User: The target is a lumazine-binding family protein from Lysobacter, and the binder is an antibody Fv.
Target sequence: MLASALVLLLPWCGAAAQAQAAPSPEANKLVPTASAEDYAAVRKVLDRYIEAGRQGKSELMRTAFLPQATIHGLAPDGSLSGGPIRSLFDYIDSAPAAKQLQAQIVSIEIVGSVAQVRVESDHWNGARYSDLFQLLKVGGEWKILSKIYHTH
Starting design: VH: EVQLVQSGAEVKKPGSSVKVSCKASGGTFSYIITSWVRQAPGQGLEWMGGYTRGKGTANYAQKFQGRVTITADESTSTAYMELSSLRSEDTAVYYCARLELQFGSPGGPLLKVKEYWGQGTLVTVSS VL: DIQMTQSPSSLSASVGDRVTITCRASQSIFDFINWYQQKPGKAPKLLIYDADILLSGVPSRFSGSGSGTDFTLTISSLQPEDFATYYCQQRDGNLRTFGQGTKLEIK

The predicted pose of the binder on its target:
């Protein structure tokens, strides 16, 4: 619990993976692990989602999603809301551009061909959202399969 | 129930301009897209341009870019379309259309779609 | 601008027939196609939004299908009141484009 106090020792980096047994270059080649390129690619996918919201143009986000993708959350009355991802595209194209949107990719977790990402968004036309995304690497490209959200 | 009432028929000379109004009454959907569509006698529908509330700018079909201006006055719920440098082939009925969308939550799925059309405004361009 | 090629340009059919009208977009428009009905002397009426969403009050004999570039409007059992001209409209992005229309004549 409070090992927290010692965590202040400079995380970094490398170290941590950082500080412990650093893997050898040969071990990295033999074990399929997420690469820096995978993390960068996943980040770019979410950046397209964020920028499409900022500009109010779904065309900027469509290639980030699989055609089969879905979006779900709770409506203000607590009922389940959701369906095919085209509903998000309709919303983005119908709503004002969120020019003051402040979005942060808070975490990216990658395991083989799957990933999950948390995005925290504020000032989305006056609203705040927490989004969880699940992604697949299909044909060498990362694509979003599922978005679920919480409206604050 | 939304009703769209357009300004009356006009007869114009070549080279002049026309401005058609479209006043909406009723309706409270948050997401509104207005389009202007014309139909020459015996011809099909031709989308001229549109305006999405809150986007800041109108968008125009390439054919009309530079001749058409679409504006809206939200305080009076009235949309306007102005077509300049009129020619005889601009003779047509001009419609406004208002698409209203309702979403379950912001960024959520589409729940309802409704579209309303004005009665049409005949613009005749002749010398 | 995205072009829409609608086929056929006209057709005649009997009450009870199944009718199919197609549209092809010049590039992929995802599911972003609408279908309109227009009767003589009247403003157009939106029937189907985004390929397959039927508007309230539109009879269930109307349906839409397709994705990408090829789309279909189907009337499963034609009724006398379905005599009209039908238009597809792409609505991809900020622009819209109508097809040239299909005139459906009953008998």
């Amino acid at each position: 619990m409070l090992a927290s106090a010692l965590v202040l020792l400079l995380p970094w980096c490398g170290a941590a993976a950082q500080a412990q047994a650093a893997p050898s270059p040969e071990a990295n080649k033999l074990v399929p692990t997420a690469s820096a390129e995978d993390y960068a690619a996943v980040r770019k996918v979410l950046d397209r989602y964020i920028e499409a919201g900022r500009q109010g143009k779904s065309e900027l986000m469509r290639t980030a999603f699989l055609p089969q993708a879905t979006i779900h959350g709770l409506a203000p009355d607590g009922s389940l809301s959701g369906g095919p991802i085209r509903s998000l595209f309709d919303y983005i194209d119908s709503a004002p551009a969120a020019k003051q949107l402040q979005a942060q990719i808070v975490s990216i977790e990658i395991v083989g061909s799957v990933a999950q990402v948390r995005v925290e968004s504020d000032h989305w036309n006056g609203a705040r959202y927490s989004d969880l995304f699940q992604l697949l690497k299909v044909g060498g490209e990362w694509k979003i399969l599922s978005k679920i959200y919480h409206t604050h | 129930e939304v009703q769209l009432v357009q300004s009356g028929a006009e007869v114009k000379k070549p080279g002049s301009s026309v401005k058609v109004s479209c006043k909406a009454s009723g309706g409270t959907f948050s997401y509104i897209i207005t389009s202007w569509v014309r139909q020459a006698p015996g011809q099909g529908l031709e989308w001229m341009g549109g305006y999405t509330r809150g986007k800041g700018t109108a968008n125009y079909a390439q054919k009309f870019q530079g001749r058409v201006t679409i504006t809206a006055d939200e305080s009076t719920s009235t949309a306007y379309m102005e077509l300049s440098s009129l020619r005889s082939e601009d003779t047509a009925v001009y419609y406004c259309a208002r698409l209203e969308l309702q979403f379950g939550s912001p960024g959520g799925p589409l729940l309802k779609v409704k579209e309303y059309w004005g009665q049409g405004t005949l613009v005749t361009v002749s010398s | 601008d995205i072009q829409m090629t609608q086929s056929p340009s006209s057709l005649s059919a009997s009450v009870g027939d199944r009718v199919t009208i197609t549209c092809r977009a010049s590039q992929s428009i995802f599911d972003f196609i609408n279908w309109y009905q227009q009767k003589p002397g009247k403003a157009p009426k939106l029937l189907i939004y985004d390929a397959d969403i039927l508007l309230s009050g539109v009879p269930s004999r109307f349906s839409g299908s397709g994705s990408g570039t090829d789309f279909t409007l189907t009337i499963s059992s034609l009724q006398p009141e379905d005599f009209a001209t039908y238009y597809c409209q792409q609505r991809d992005g900020n622009l819209r484009t109508f097809g040239q229309g299909t005139k459906l004549e009953i008998k």
Where do they meet?

Model: The site centres on the target's helical stretch from I85 to S94, with the following loop, nearby R62 and neighbouring strands. All structures and outcomes here are computed predictions, untested by experiment. Binder residues carry H: or L: for the heavy or light chain, target residues have no prefix, and numbering is sequential along each chain.

User: What does H:G54I+H:K55I do?

Model: Predicted affinity falls sharply. In CDR-H2, H:G54 grazes P96 and A97, while H:K55 hydrogen bonds to the backbone of G56, I92 and A95. The mutant has no reliable pose. Isoleucine's side chain cannot make those bonds, a plausible cause, though either substitution could be responsible.

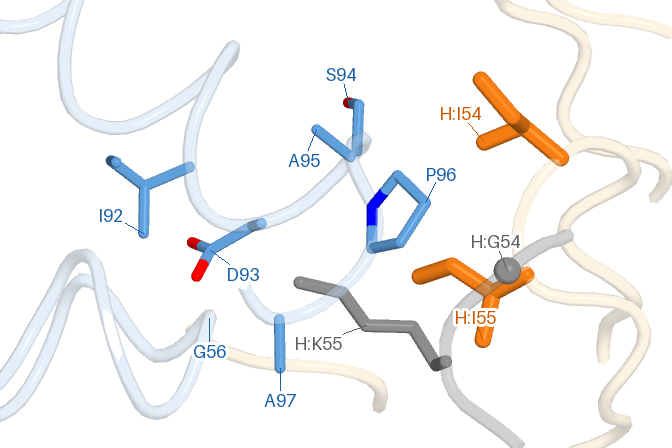
H:G54I+H:K55I near G56 and I92 to A97, with old side chains gray, new ones orange and target residues blue. In every panel, a dashed line is a polar contact in that particular model; the description keeps to bonds found in a majority of the models.

User: And H:F103I?

Model: It is predicted to diminish binding. H:F103, in CDR-H3, lies against D90, Y91 and S94. The mutant cannot be placed confidently, but a flat ring may cover this helix face better than a branched side chain.

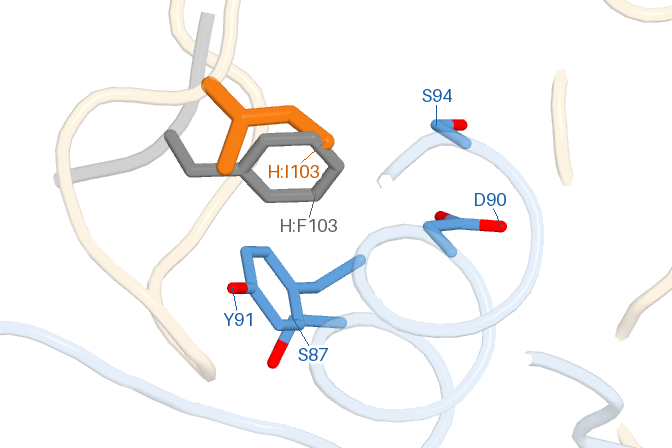
H:F103I beside target S87, D90, Y91 and S94.

User: What about H:F103R+L:D92E?

Model: Predicted affinity falls steeply, and no dependable pose emerges. Arginine removes the same ring, while glutamate lengthens the CDR-L3 side chain that forms a salt bridge with R62. Either could spoil the fit.

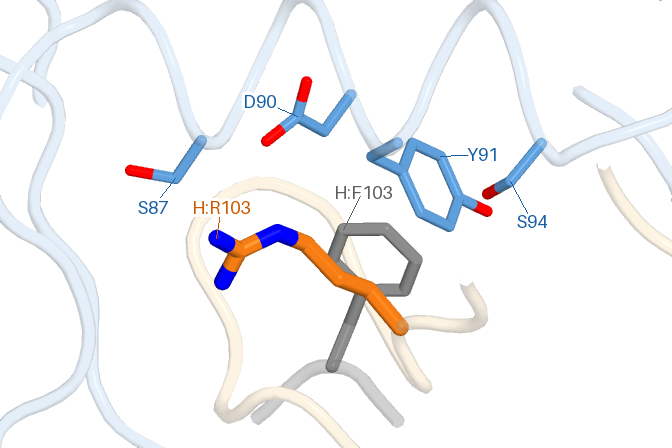
H:F103R with target S87, D90, Y91 and S94.

User: How does H:G54W fare?

Model: Predicted affinity is essentially unchanged, so the starting sequence remains the working design. Tryptophan rests on A95 and P96, and the H:P106 backbone gains a hydrogen bond to Y129, without evident benefit.

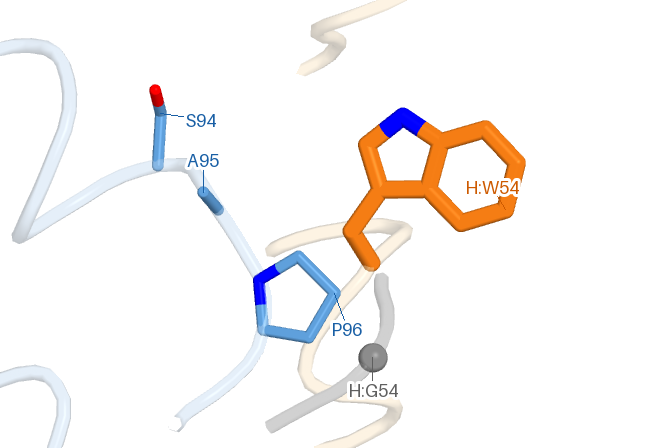
H:G54W beside target S94, A95 and P96.

User: What happens with L:D92Y?

Model: This mutant is predicted to diminish binding. Its pose is uncertain, but neutral tyrosine cannot keep the salt bridge to R62, which suggests that the charge pairing matters.

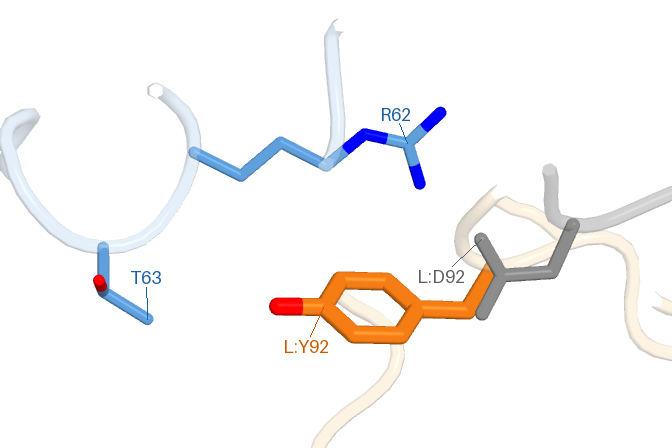
L:D92Y near target R62 and T63.

User: And L:F30Y?

Model: Predicted affinity rises, and this becomes the working design. Both rings sit against R86 and F89 from CDR-L1. Elsewhere, H:Y31 gains a hydrogen bond to Y91 and H:I33 meets S94, while the L:Y49 hydrogen bond to D90 and the L:D52 salt bridge to R86 disappear. These trades do not clearly explain the gain.

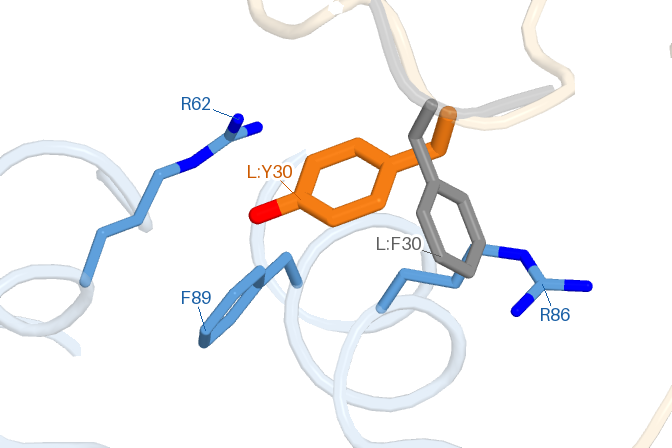
L:F30Y with target R62, R86 and F89, the old binder overlaid on the new pose.

User: What does H:Y31R+L:G93L do?

Model: The pair is predicted to boost binding, and both are carried forward. In CDR-H1, arginine keeps tyrosine's hydrogen bond to Y91 and adds others to S94 and the Y91 backbone. In CDR-L3, leucine leans on E59 and R62, where glycine made little contact. L:N94 also gains a hydrogen bond to the D93 backbone. Either substitution could supply the benefit.

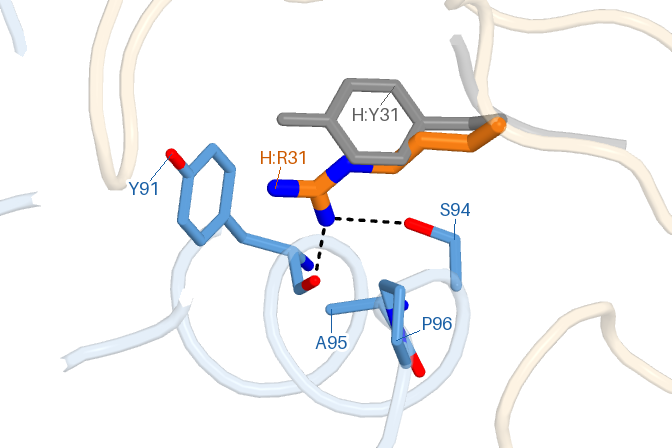
H:Y31R beside target Y91, S94, A95 and P96.

User: How about H:G54A?

Model: Predicted affinity falls. In the working design, H:G54 now makes a backbone-to-backbone hydrogen bond with A97. Alanine trades it for contact with A95 and P96, the pose shifts, and H:R31 loses hydrogen bonds. Since tryptophan is tolerated in the starting design, which lacks the A97 bond, glycine's value probably depends on this loop arrangement.

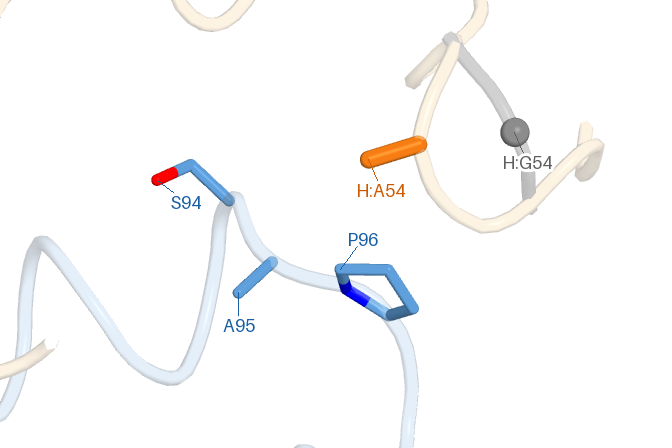
H:G54A near target S94, A95 and P96, the old binder overlaid on the new pose.

User: And H:K55R+L:D31N?

Model: Together they are predicted to diminish binding. Arginine preserves lysine's bonds to the target backbone, but asparagine in CDR-L1 gives up the salt bridge to R86. The lost charge is a reasonable suspect, although the H:G54 bond and some H:R31 bonds vanish too, and neither substitution is tested alone.

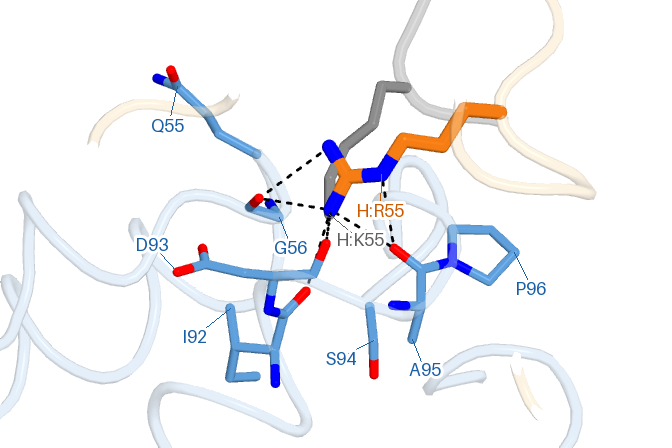
H:K55R among target Q55, G56 and I92 to P96.

User: What comes of H:G54R+H:L101Q?

Model: Predicted affinity falls a long way. Arginine loses the A97 backbone bond and only brushes S94 and P96, while glutamine in CDR-H3, like the leucine it replaces, scarcely reaches the target. H:R31 also loses its hydrogen bonds to Y91, so little seems to offset the losses.

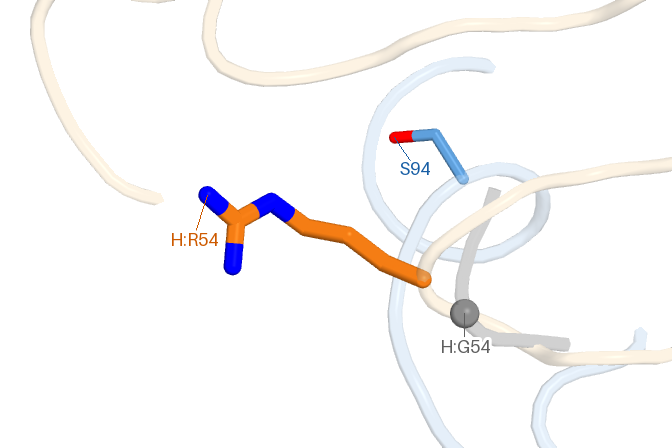
H:G54R near target S94, the old binder overlaid on the new pose.

User: What about H:T52L?

Model: It is predicted to diminish binding. Threonine in CDR-H2 sits against S94, whereas leucine only skims D93. The pose moves, breaking hydrogen bonds from H:R31 and H:G54, perhaps because the larger side chain fits poorly here.

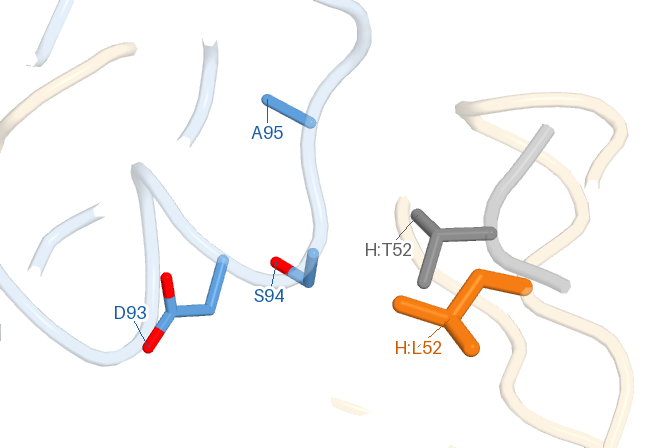
H:T52L beside target D93, S94 and A95.

User: And H:G107L?

Model: Predicted affinity falls. Glycine in CDR-H3 touches the target only lightly, and leucine settles against L88, Y91, W124 and Y129. That looks chemically suitable, but H:R31 loses contacts with Y91 and S94, so accommodating leucine may cost more than it returns.

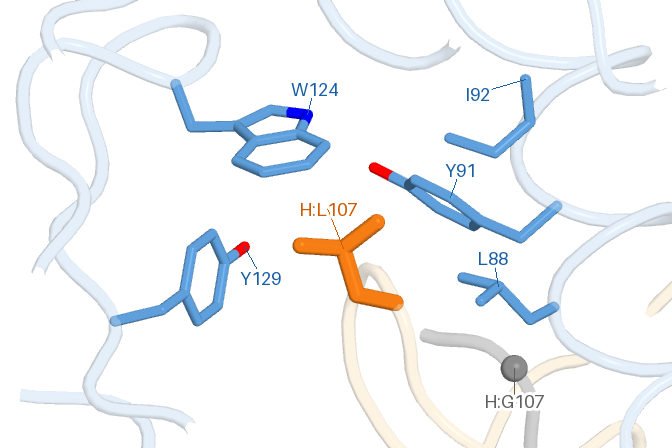
H:G107L among target L88, Y91, I92, W124 and Y129, the old binder overlaid on the new pose.

User: How does H:R31Y+H:G104Q+L:N94S fare?

Model: This mutant is predicted to boost binding and becomes the working design. Glutamine in CDR-H3 hydrogen bonds to S81, whereas glycine merely grazed P76. The restored H:Y31 covers Y91, S94 and A95 without arginine's hydrogen bonds, and L:S94 drops the bond to the D93 backbone. Meanwhile H:I33 and H:F103 regain S94, and the H:G107 backbone bonds to S87. The new S81 contact may help, but credit cannot be assigned to one substitution.

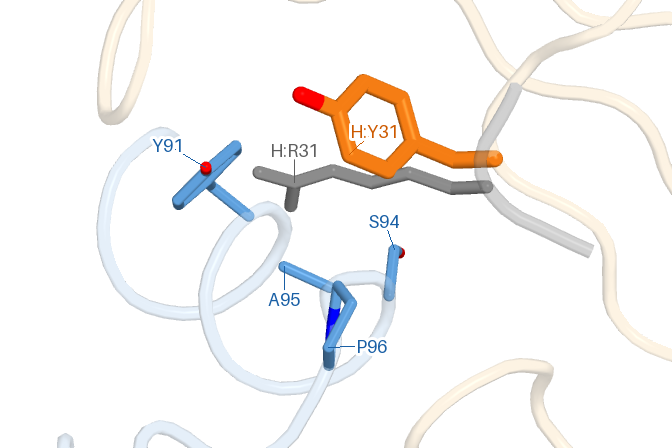
H:R31Y with target Y91, S94, A95 and P96.

User: What does H:L110G+L:I29L+L:D52S do?

Model: Predicted affinity falls sharply, leaving no trustworthy pose. In the working design, L:D52 of CDR-L2 again forms a salt bridge with R86, which serine cannot do. H:L110 and L:I29 hardly contact the target but might support their loops, so the cause stays open.

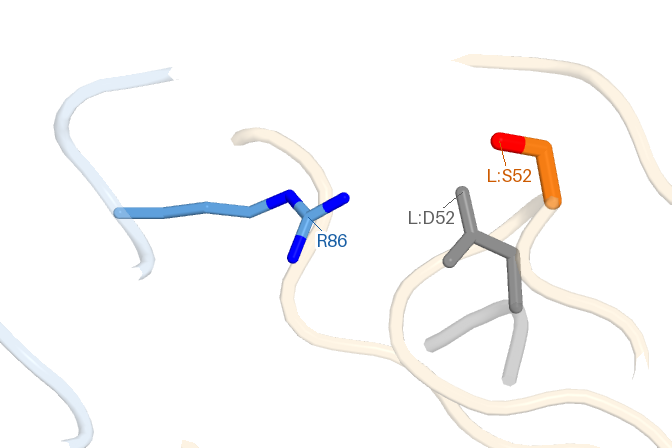
L:D52S beside target R86.

User: And L:Y30W?

Model: It is predicted to diminish binding greatly. Tyrosine lies against R62, R86 and F89; tryptophan keeps F89 but exchanges the arginines for P67 and I85. Packing of H:I33 on S94 and L:Y49 on D90 is also lost. The larger ring probably cannot sit where phenylalanine and tyrosine do.

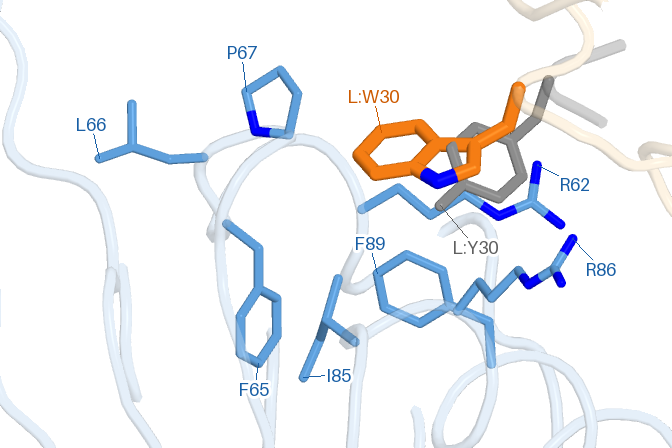
L:Y30W among target R62, P67, I85, R86 and F89.

User: Which design comes out best overall?

Model: The working design, carrying H:G104Q+L:F30Y+L:G93L+L:N94S, has far higher predicted affinity than the start.
Its sequence is: VH: EVQLVQSGAEVKKPGSSVKVSCKASGGTFSYIITSWVRQAPGQGLEWMGGYTRGKGTANYAQKFQGRVTITADESTSTAYMELSSLRSEDTAVYYCARLELQFQSPGGPLLKVKEYWGQGTLVTVSS VL: DIQMTQSPSSLSASVGDRVTITCRASQSIYDFINWYQQKPGKAPKLLIYDADILLSGVPSRFSGSGSGTDFTLTISSLQPEDFATYYCQQRDLSLRTFGQGTKLEIK

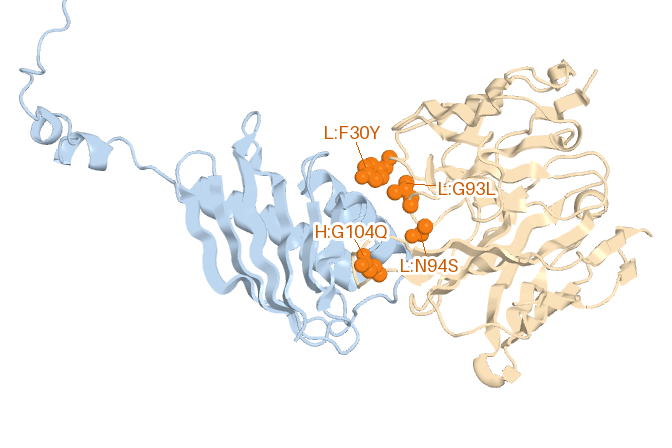
The whole final complex, with the target pale blue, the binder pale orange and side chains that differ from the start as orange spheres.

User: What does this target want from a binder?

Model: The predictions favor aromatic rings along the helix: H:F103 against D90, Y91 and S94, and L:Y30 against R86, F89 and nearby R62. H:Y31 also covers the helix, though arginine there appears in an improved mutant too.

Around these, they favor complementary charges: L:D31 and L:D52 for R86, and L:D92 for R62. L:R91 pairs with D90 and D93, but is never varied. They also favor a long hydrogen bond donor like H:K55 facing the target backbone, and possibly polar H:Q104 at S81 and leucine at L:93, neither tested alone.

The predictions argue against enlarging H:T52 or H:G107, replacing H:G54 once it bonds to A97, removing the H:F103 ring, neutralizing the acids that face arginines, or putting tryptophan at L:30. Extra local contact appears to be a poor trade when it unsettles the rest of the interface.